# Handout: A Two-Helix Minibinder on a Recombinase-Family Protein

The target is a recombinase family protein from Bacillaceae; recombinases are enzymes that cut and rejoin DNA. The binder is a 64-residue minibinder. Every structure here is modelled, and each verdict on binding comes from how a structure prediction model rates that variant's interface, not from a laboratory measurement.

Target sequence: MFRQLKLAVGYIRTASLETDVENIVRLKQERISRYCTTRSILIEEIIVDRGSSGLSPLVMRIGGGMLIDYIMKGETDCIVVHHLFELSRDIEELHCLLKIFKEKGITLIDLSILDSEKML

Starting design: QQQEEEEEEDALIELNDKMLDELLELLEELKKKKGKKGKKGITKKDEKEFDKKKKELFRKAKKQ

Here is the predicted structure of the unmutated complex.
Amino acid sequence: MFRQLKLAVGYIRTASLETDVENIVRLKQERISRYCTTRSILIEEIIVDRGSSGLSPLVMRIGGGMLIDYIMKGETDCIVVHHLFELSRDIEELHCLLKIFKEKGITLIDLSILDSEKML
Amino acid sequence: QQQEEEEEEDALIELNDKMLDELLELLEELKKKKGKKGKKGITKKDEKEFDKKKKELFRKAKKQ
């Protein structure tokens, strides 16, 4: 029973430090939390990289490095993002990440996919 | 108390795995189109086009 918990890590990246960035981050955090709560997914942490380029290597971002630690240590079953390209805008990096998720059995939840028809 | 959470989430997880395969294919297509331009990364324009294809894939899978 104790080993059946699905532990999720949320990841948010914003490309710039706009004046509205904290509201944007808060709304994205609330969206991830609501999705996970509705589906009984336990959130370990929601990691935020503010003002970080999607072209910088994920491991070089402060939050991105933390996310990679979760992945490599096997401390997460699930990664939740508001949009896939928050993980990376580097095609080869993103390709490698998706392969790692498949190989390690990590569930990727991209909220933009699940809201595709009803969202603006 | 709806059972939708129990079964729809499990189905979405399985579709996400198959969708990972579809997404990997879309990324390979994008890489081929951009060639060395891919080192500039995925632009907002590329994102919008990719998102349309991604949403179409999920929409079609959902109707099964």
């Amino acid at each position: 029973m104790f080993r059946q918990l699905k532990l999720a890590v949320g990841y948010i990246r914003t490309a710039s430090l706009e004046t509205d960035v904290e509201n944007i981050v808060r709304l994205k955090q609330e969206r991830i939390s609501r999705y996970c709560t509705t589906r009984s997914i336990l959130i370990e942490e929601i990691i935020v990289d503010r003002g970080s380029s999607g072209l910088s290597p994920l491991v070089m971002r402060i939050g991105g490095g933390m996310l990679i630690d979760y992945i490599m240590k096997g401390e997460t079953d699930c990664i939740v993002v508001h949009h896939l390209f928050e993980l990376s805008r580097d095609i080869e990096e993103l390709h490698c990440l998706l392969k790692i998720f498949k190989e390690k059995g990590i569930t990727l939840i991209d909220l933009s996919i699940l809201d595709s028809e009803k969202m603006l | 108390q709806q059972q939708e959470e129990e079964e729809e989430e499990d189905a979405l997880i399985e579709l996400n795995d198959k969708m990972l395969d579809e997404l990997l294919e879309l990324l390979e297509e994008l890489k081929k189109k951009k060639g060395k331009k891919g080192k500039k990364g995925i632009t907002k324009k590329d994102e919008k086009e990719f998102d349309k294809k991604k949403k179409e894939l999920f929409r079609k899978a959902k109707k099964q």

In the starting model, the binder's first helix runs along target residues Lys102, Leu98, His95 and Ile91. Asp17 and Asp21 form salt bridges with Lys102, while Leu24 and Leu27 cover the greasier stretch. In the loop between the helices, Ile42 sits on Phe85, Arg89 and Ile91 and shares backbone hydrogen bonds with Arg89. The second helix brings Glu47 to His83 and Arg89, Phe50 to Leu84 and Phe85, and Lys54 to Asp110. This design is the first running best.

## Step 1: Glu9→Asp + Asp17→Tyr + Glu47→Gln + Phe58→Ile

Glu9 only grazes the target's Thr38 and Arg39. Asp17 pairs with Lys102, Glu47 hydrogen-bonds His83 and pairs with Arg89, and Phe58 rests on Ile113. If the binder carried all four mutations, would its binding to the target get stronger?

Prediction: No, binding would stay about the same, so the running best stands. Asp9 now pairs with Arg39, Tyr17 trades Lys102 for Ile106 and Thr107, Gln47 hydrogen-bonds both His83 and Arg89, and Ile58 stays on Ile113. Perhaps the charge pair gained at 9 offsets the one lost at 17.

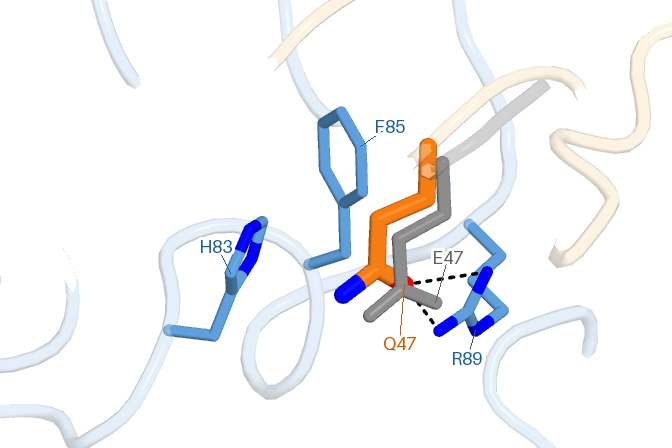
Close-up of Glu47→Gln beside the target's His83, Phe85 and Arg89, with the old side chain in gray, the new one in orange and the target in blue. These views use one predicted model apiece and draw its polar contacts as dashes; the text follows the consensus of the predictions, so the two can differ.

## Step 2: Leu24→Asn + Lys31→Trp + Lys34→Met + Ile42→Lys

Leu24 covers His95, Leu98 and Lys99. Lys31 and Lys34 lie against Ile91, and Ile42 holds Phe85, Arg89 and Ile91. Would the binder bind better or worse after these four mutations?

Prediction: Worse, and by a large margin; the running best is kept. The model gives no trustworthy placement for this variant, so its new contacts cannot be read. A likely factor is that polar Asn24 and charged Lys42 replace greasy residues, with Lys42 also arriving near positive Arg89.

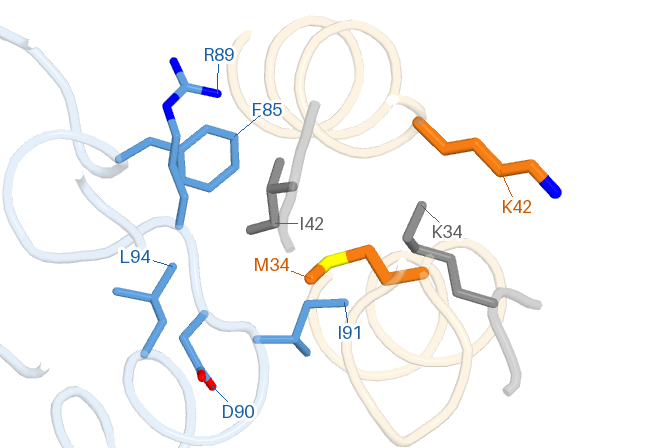
Close-up of Ile42→Lys and Lys34→Met, with the variant laid onto the earlier design's pose, near Phe85, Arg89, Asp90, Ile91 and Leu94.

## Step 3: Asp10→Asn + Leu15→Ile

Both residues precede the first helix, and neither has a steady contact with the target. Would this pair strengthen how the binder grips the target?

Prediction: Yes, it strengthens binding, and the pair is carried forward. Asn10 rests on Arg39. Ile15 packs against Leu108 and shares a backbone hydrogen bond with it, while nearby Ile13 reaches Ile109. Since Leu and Ile are both greasy, the gain may reflect closer seating here rather than a change in polarity. The two mutations are not separated.

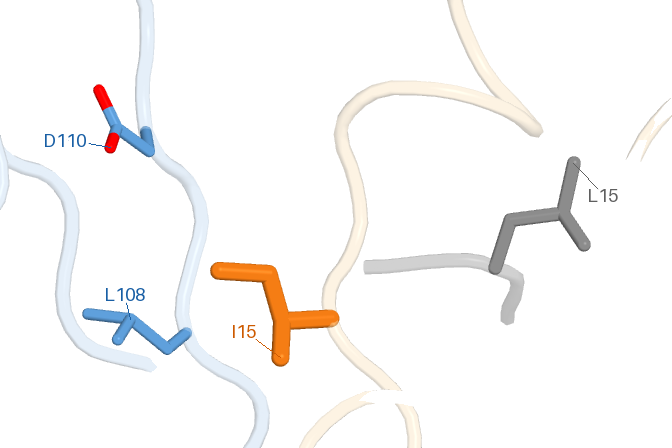
Close-up of Leu15→Ile near Leu108 and Asp110, with the old binder laid onto the new pose.

## Step 4: Lys34→Ile + Thr43→Tyr + Phe50→Ile

Lys34 lies on Ile91, Thr43 just brushes Arg89, and Phe50 spans Leu84 and Phe85. Where does this variant land relative to the running best?

Prediction: Below it, so the step 3 design remains the running best. Ile34 keeps Ile91, Tyr43 finds no steady contact, and Ile50 holds Phe85 but loses Leu84. One of Ile42's backbone hydrogen bonds to Arg89 also goes. A plausible reason is that Ile, smaller than Phe, covers less of the greasy patch.

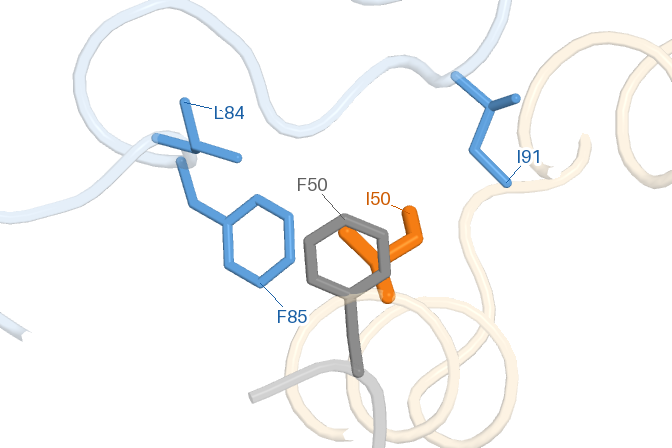
Close-up of Phe50→Ile near Leu84, Phe85 and Ile91.

## Step 5: Asn10→Asp + Ile13→Ala + Leu24→Ile + Lys31→Met

Asn10 rests on Arg39. Ile13 sits among Tyr35, Ile109, Leu111, Ile113 and Leu114, Leu24 touches His95, Leu98 and Lys99, and Lys31 pairs with Glu92. Is this combination likely to hurt the interaction with the target?

Prediction: No, the interaction probably stays the same, and the running best does not change. Asp10 only grazes Arg39. Ala13 keeps Tyr35, Leu111 and Leu114 and adds a backbone hydrogen bond with Asp110. Ile24 keeps Leu98 and Lys99. Uncharged Met31 cannot pair with Glu92, a loss that the new backbone bond may balance.

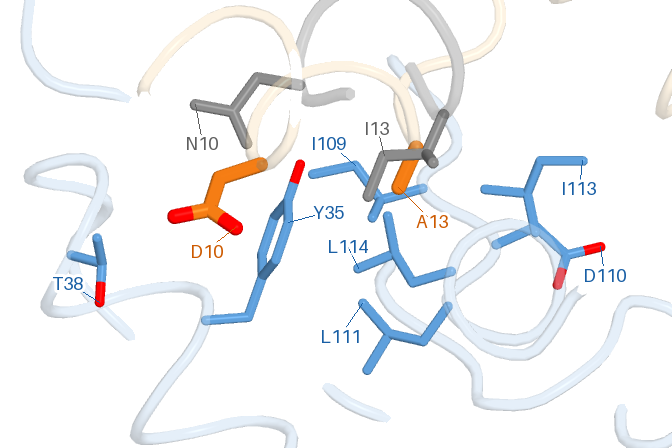
Close-up of Ile13→Ala and Asn10→Asp near Tyr35, Thr38, Ile109, Asp110, Leu111, Ile113 and Leu114.

## Step 6: Ile13→Ala + Leu24→Ile + Lys55→Arg

Two mutations from step 5 return, with Ile13 and Leu24 starting from the same contacts as before. The third is on helix 2, where Lys55's side chain hydrogen-bonds to the backbone of Asp115. Is binding better after this trio, or not?

Prediction: Better, yes, and the trio joins the running best. Ala13 and Ile24 make the contacts seen in step 5. Arg55 hydrogen-bonds to the backbones of Ser112 and Ile113 and to Ser116. Arg offers more hydrogen-bonding groups than Lys, which may help, but no variant isolates it.

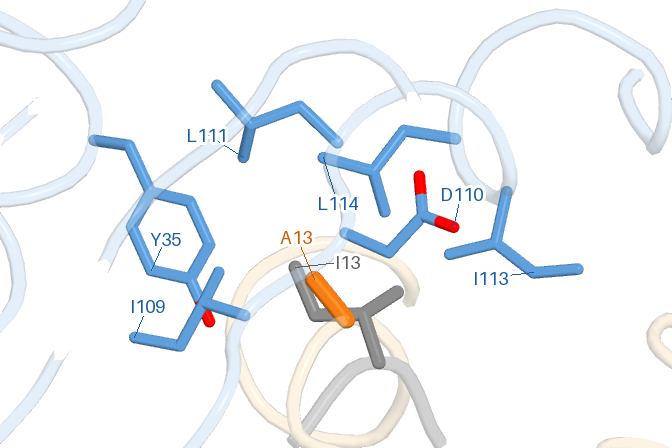
Close-up of Ile13→Ala near Tyr35, Ile109, Asp110, Leu111, Ile113 and Leu114.

## Step 7: Glu9→Ile + Glu28→Arg + Lys40→Glu + Asp51→Glu

Glu9's backbone hydrogen-bonds to Arg39, and Glu28 lies on His95. Lys40 rests on Asp90 and shares a backbone hydrogen bond with Ile91, while Asp51 hydrogen-bonds His83. If the binder carried all four, would its predicted binding get stronger?

Prediction: No, it would stay about the same, and the step 6 design stays in front. Ile9 only skims Tyr35 and Arg39, Arg28 stays on His95, and Glu51 keeps its bond to His83. Glu40 leaves Asp90 and Ile91, as might be expected when negative faces negative. A new backbone hydrogen bond from Ile24 to His95 may compensate.

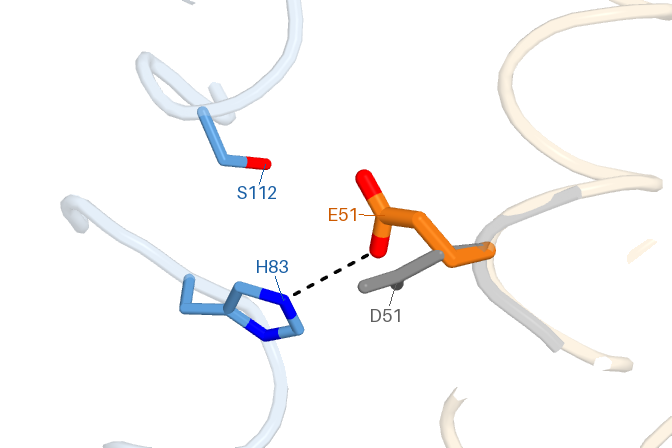
Close-up of Asp51→Glu near His83 and Ser112.

## Step 8: Glu14→Gln + Ile15→Val + Arg55→Lys

Glu14 touches Thr107. Ile15 packs on Leu84 and Leu108, and Arg55 holds Ser112, Ile113 and Ser116. Would the binder bind better or worse after this change?

Prediction: Worse, apparently, so the running best is unchanged. Gln14 adds Ile109, Val15 keeps Leu108 but loses Leu84, and Lys55 falls back to Ile113 and the backbone of Asp115. Val is smaller than Ile, which may explain the lost coverage, though Lys55 could share the blame.

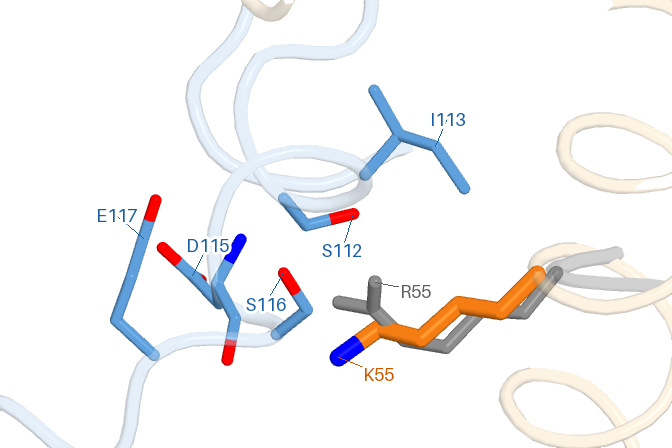
Close-up of Arg55→Lys near Ser112, Ile113, Asp115, Ser116 and Glu117.

## Step 9: Ile15→Ser + Leu30→Ala + Ile42→Val

Ile15 covers Leu84 and Leu108, Leu30 lies on Ile91, and Ile42 grips Phe85, Arg89 and Ile91. Would these mutations strengthen how the binder grips the target?

Prediction: No, they weaken the grip severely, and the running best is retained. Ser15 loses Leu84, Ala30 still touches Ile91, and Val42 keeps every contact. Elsewhere, Arg55 drops its hydrogen bonds to the backbones of Ser112 and Ile113. Polar Ser15 and small Ala30 probably supply too little greasy surface, although the listed contacts look modest beside so large a drop.

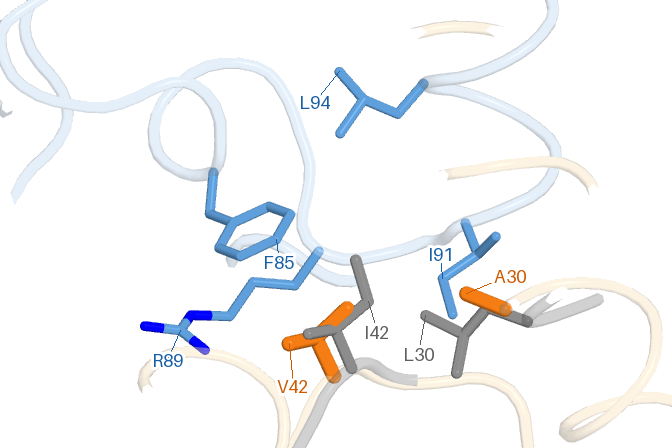
Close-up of Ile42→Val and Leu30→Ala near Phe85, Arg89, Ile91 and Leu94.

## Step 10: Glu14→Met + Glu47→Tyr

Glu14 touches Thr107, and Glu47 packs on His83 and Phe85 while pairing with Arg89. Where does the double variant land relative to the running best?

Prediction: On par, so nothing is carried forward. Met14 adds Ile109. Tyr47 stays on Phe85 and Arg89 and hydrogen-bonds to Arg89's backbone, which may make up for the lost charge pair.

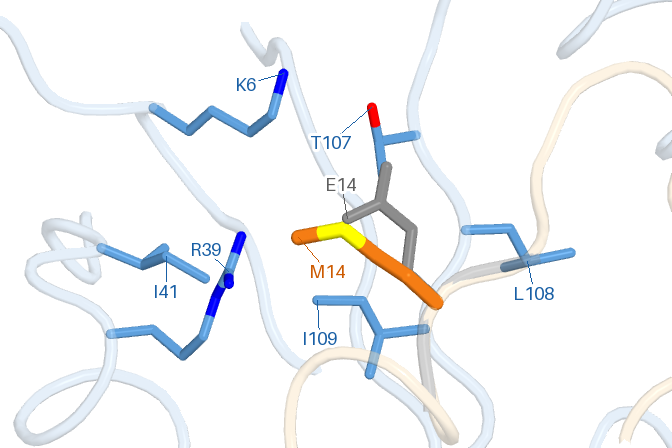
Close-up of Glu14→Met near Lys6, Arg39, Ile41, Thr107, Leu108 and Ile109.

## Step 11: Ala13→Tyr + Lys44→Arg

Ala13 nestles against Tyr35, Leu111 and Leu114 and shares a backbone hydrogen bond with Asp110. Lys44 barely meets Arg89. Is this pair likely to hurt the interaction with the target?

Prediction: Yes, it likely hurts it, and the running best holds. Tyr13 keeps Tyr35 and Leu114 but loses Leu111 and the backbone bond, while Arg44 still barely meets Arg89. Arg55 also lets go of Ser112 and Ile113. The likeliest reading is that Tyr is too bulky for the space Ala occupies.

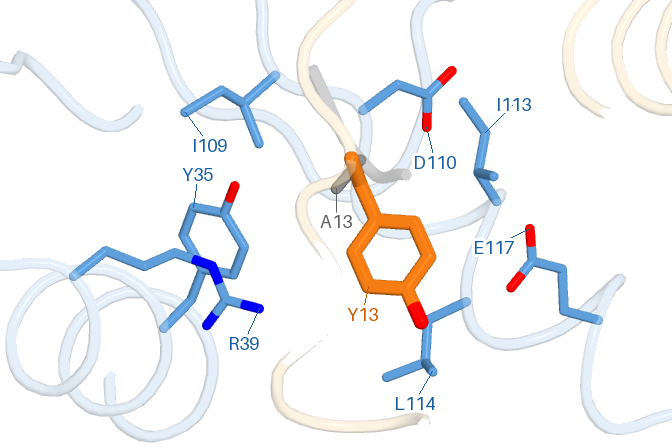
Close-up of Ala13→Tyr near Tyr35, Arg39, Ile109, Asp110, Ile113, Leu114 and Glu117.

## Step 12: Glu7→Lys + Lys40→Arg + Gly41→Ala + Thr43→Asp

Glu7 has no steady contact. Lys40 lies on Asp90 with a backbone hydrogen bond to Ile91, and Gly41 and Thr43 make only fleeting contacts. Is binding better after these four, or not?

Prediction: Better, yes, and all four are carried forward. Arg40 forms a salt bridge with Asp90, reaches Glu92 and keeps the backbone bond. Ala41 packs on Leu55, while Lys7 and Asp43 touch nothing steadily. Positive Arg40 beside two acidic residues is the most visible likely contributor, but the four are untested singly.

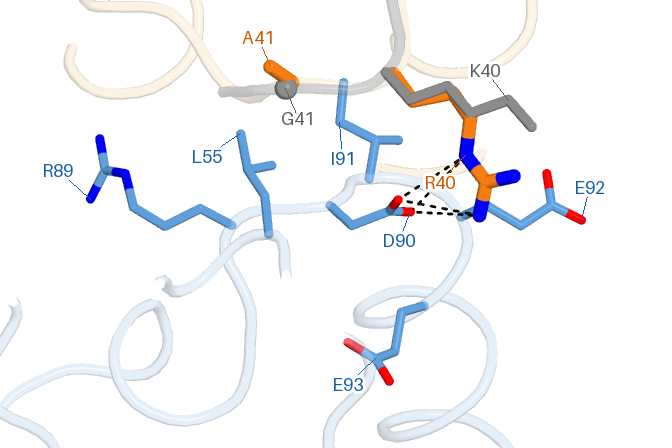
Close-up of Lys40→Arg and Gly41→Ala near Leu55, Arg89, Asp90, Ile91, Glu92 and Glu93.

## Step 13: Leu12→Met + Glu14→Met

Leu12 skims Tyr35 and Arg39, and Glu14 touches Thr107. If the binder carried both mutations, would its binding get stronger?

Prediction: No, it would stay about the same, leaving the step 12 design as the running best. Met12 only skims Ile113, and Met14 again adds Ile109. Swapping one greasy residue for another at a lightly used position probably matters little.

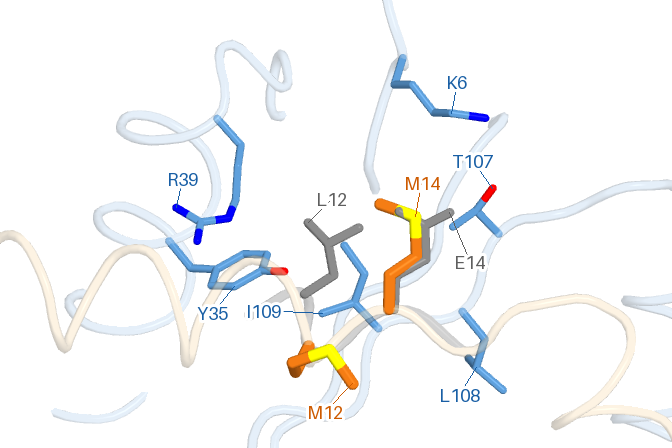
Close-up of Glu14→Met and Leu12→Met near Lys6, Tyr35, Arg39, Thr107, Leu108 and Ile109.

## Step 14: Glu6→Ala + Glu28→Pro + Glu47→Ala + Arg55→Gln

Glu6 pairs with Arg34, Glu28 hydrogen-bonds His95, Glu47 pairs with Arg89 and packs on Phe85, and Arg55 packs on Ile113. Would the binder bind better or worse without these four side chains?

Prediction: Neither, it should be similar, and the running best stays put. Ala6 touches nothing, but Glu5 moves onto Arg34. Pro28 stays on His95, Ala47 on Phe85 and Gln55 on Ile113. Neighboring acidic residues may cover for part of the lost charge.

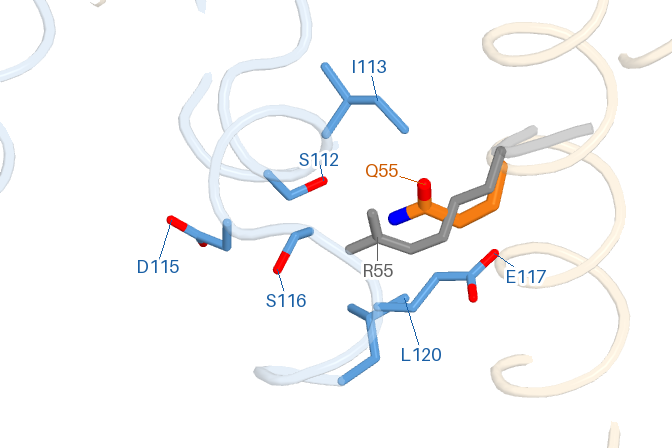
Close-up of Arg55→Gln near Ser112, Ile113, Asp115, Ser116, Glu117 and Leu120.

## Step 15: Glu8→Ile + Asn10→Glu

Glu8 has no steady contact, and Asn10 now only grazes Arg39. Would this pair strengthen how the binder grips the target?

Prediction: No, binding stays roughly where it was, and neither mutation is kept. Ile8 and Glu10 both lack steady contacts, which fits the small effect.

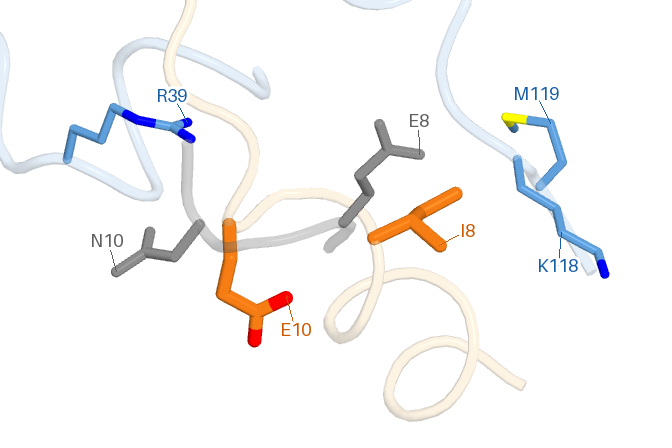
Close-up of Glu8→Ile and Asn10→Glu near Arg39, Lys118 and Met119.

## Step 16: Ile15→Glu + Glu28→Asp + Glu47→Thr + Phe58→Leu

Ile15 packs on Leu84 and Leu108, Glu28 bonds His95, Glu47 pairs with Arg89, and Phe58 rests on Ile113. Where does this variant land relative to the running best?

Prediction: Far below it, so the running best survives. Glu15 has no steady contact, and the whole pose shifts, costing Ala13 its hold on Tyr35, Leu111 and Asp110. Asp28, Thr47 and Leu58 keep much of what their predecessors touched. A charged Glu is a poor match for two leucines, which is the likeliest cause.

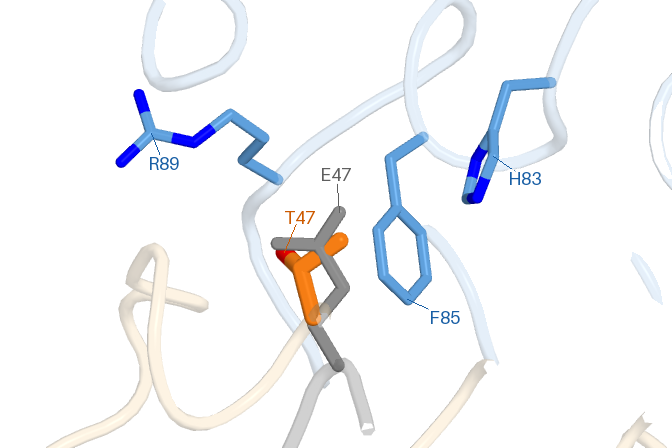
Close-up of Glu47→Thr near His83, Phe85 and Arg89.

## Step 17: Ile42→Val + Lys54→Met

Ile42 holds Phe85, Arg89 and Ile91. Lys54 pairs with Asp110 and hydrogen-bonds Ser112. Is this pair likely to hurt the interaction with the target?

Prediction: No, the interaction probably stays the same, and the running best is unchanged. Val42 keeps all its contacts, while Met54 still packs on Asp110 but loses the salt bridge and hydrogen bond. Val resembles Ile in shape and greasiness, so it is also unlikely to explain the large drop in step 9.

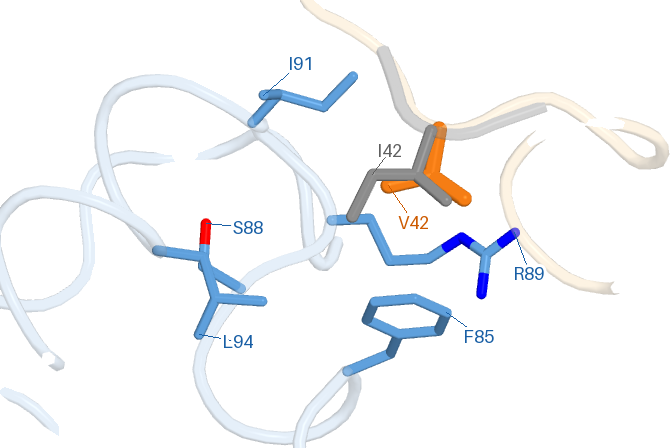
Close-up of Ile42→Val near Phe85, Ser88, Arg89, Ile91 and Leu94.

## The overall best

The best design is the one from step 12, which combines the mutations of steps 3, 6 and 12. It is predicted to bind far better than the starting design.

Final design: QQQEEEKEENALAEINDKMLDELIELLEELKKKKGKKGKRAIDKKDEKEFDKKKRELFRKAKKQ

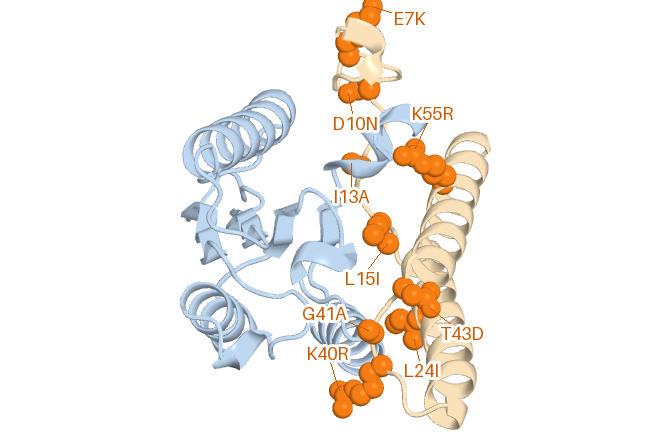
The whole final complex, with the target in pale blue, the binder in pale orange, and the side chains that differ from the start as orange spheres.

## What this target wants from a binder

The predictions favor a greasy residue at binder position 15, against the target's Leu84 and Leu108. Ile is the best seen; Val, Ser and Glu all appear in weaker variants, though always with companions. Position 13, beside Tyr35, Leu111 and Leu114, appears to suit a small Ala better than a bulky Tyr.

Along helix 1, Leu or Ile at 24 suits Leu98, whereas Asn appears only in a failed group. In the loop, Ile or Val at 42 fits Phe85 and Ile91, and Lys there is best avoided. A positive residue at 40, preferably Arg, suits acidic Asp90 and Glu92, although Glu was tolerated in one mixture. On helix 2, keep the aromatic Phe50 over Leu84 and Phe85.

Some polar contacts look replaceable. Position 47 accepts Gln, Tyr or Ala without a predicted loss, and Met at 54 costs nothing visible despite breaking a salt bridge. Arg55 arrived with a gain, yet Gln later matched it, so its value remains uncertain. Above all, protect the greasy contacts first, then place charges opposite their partners.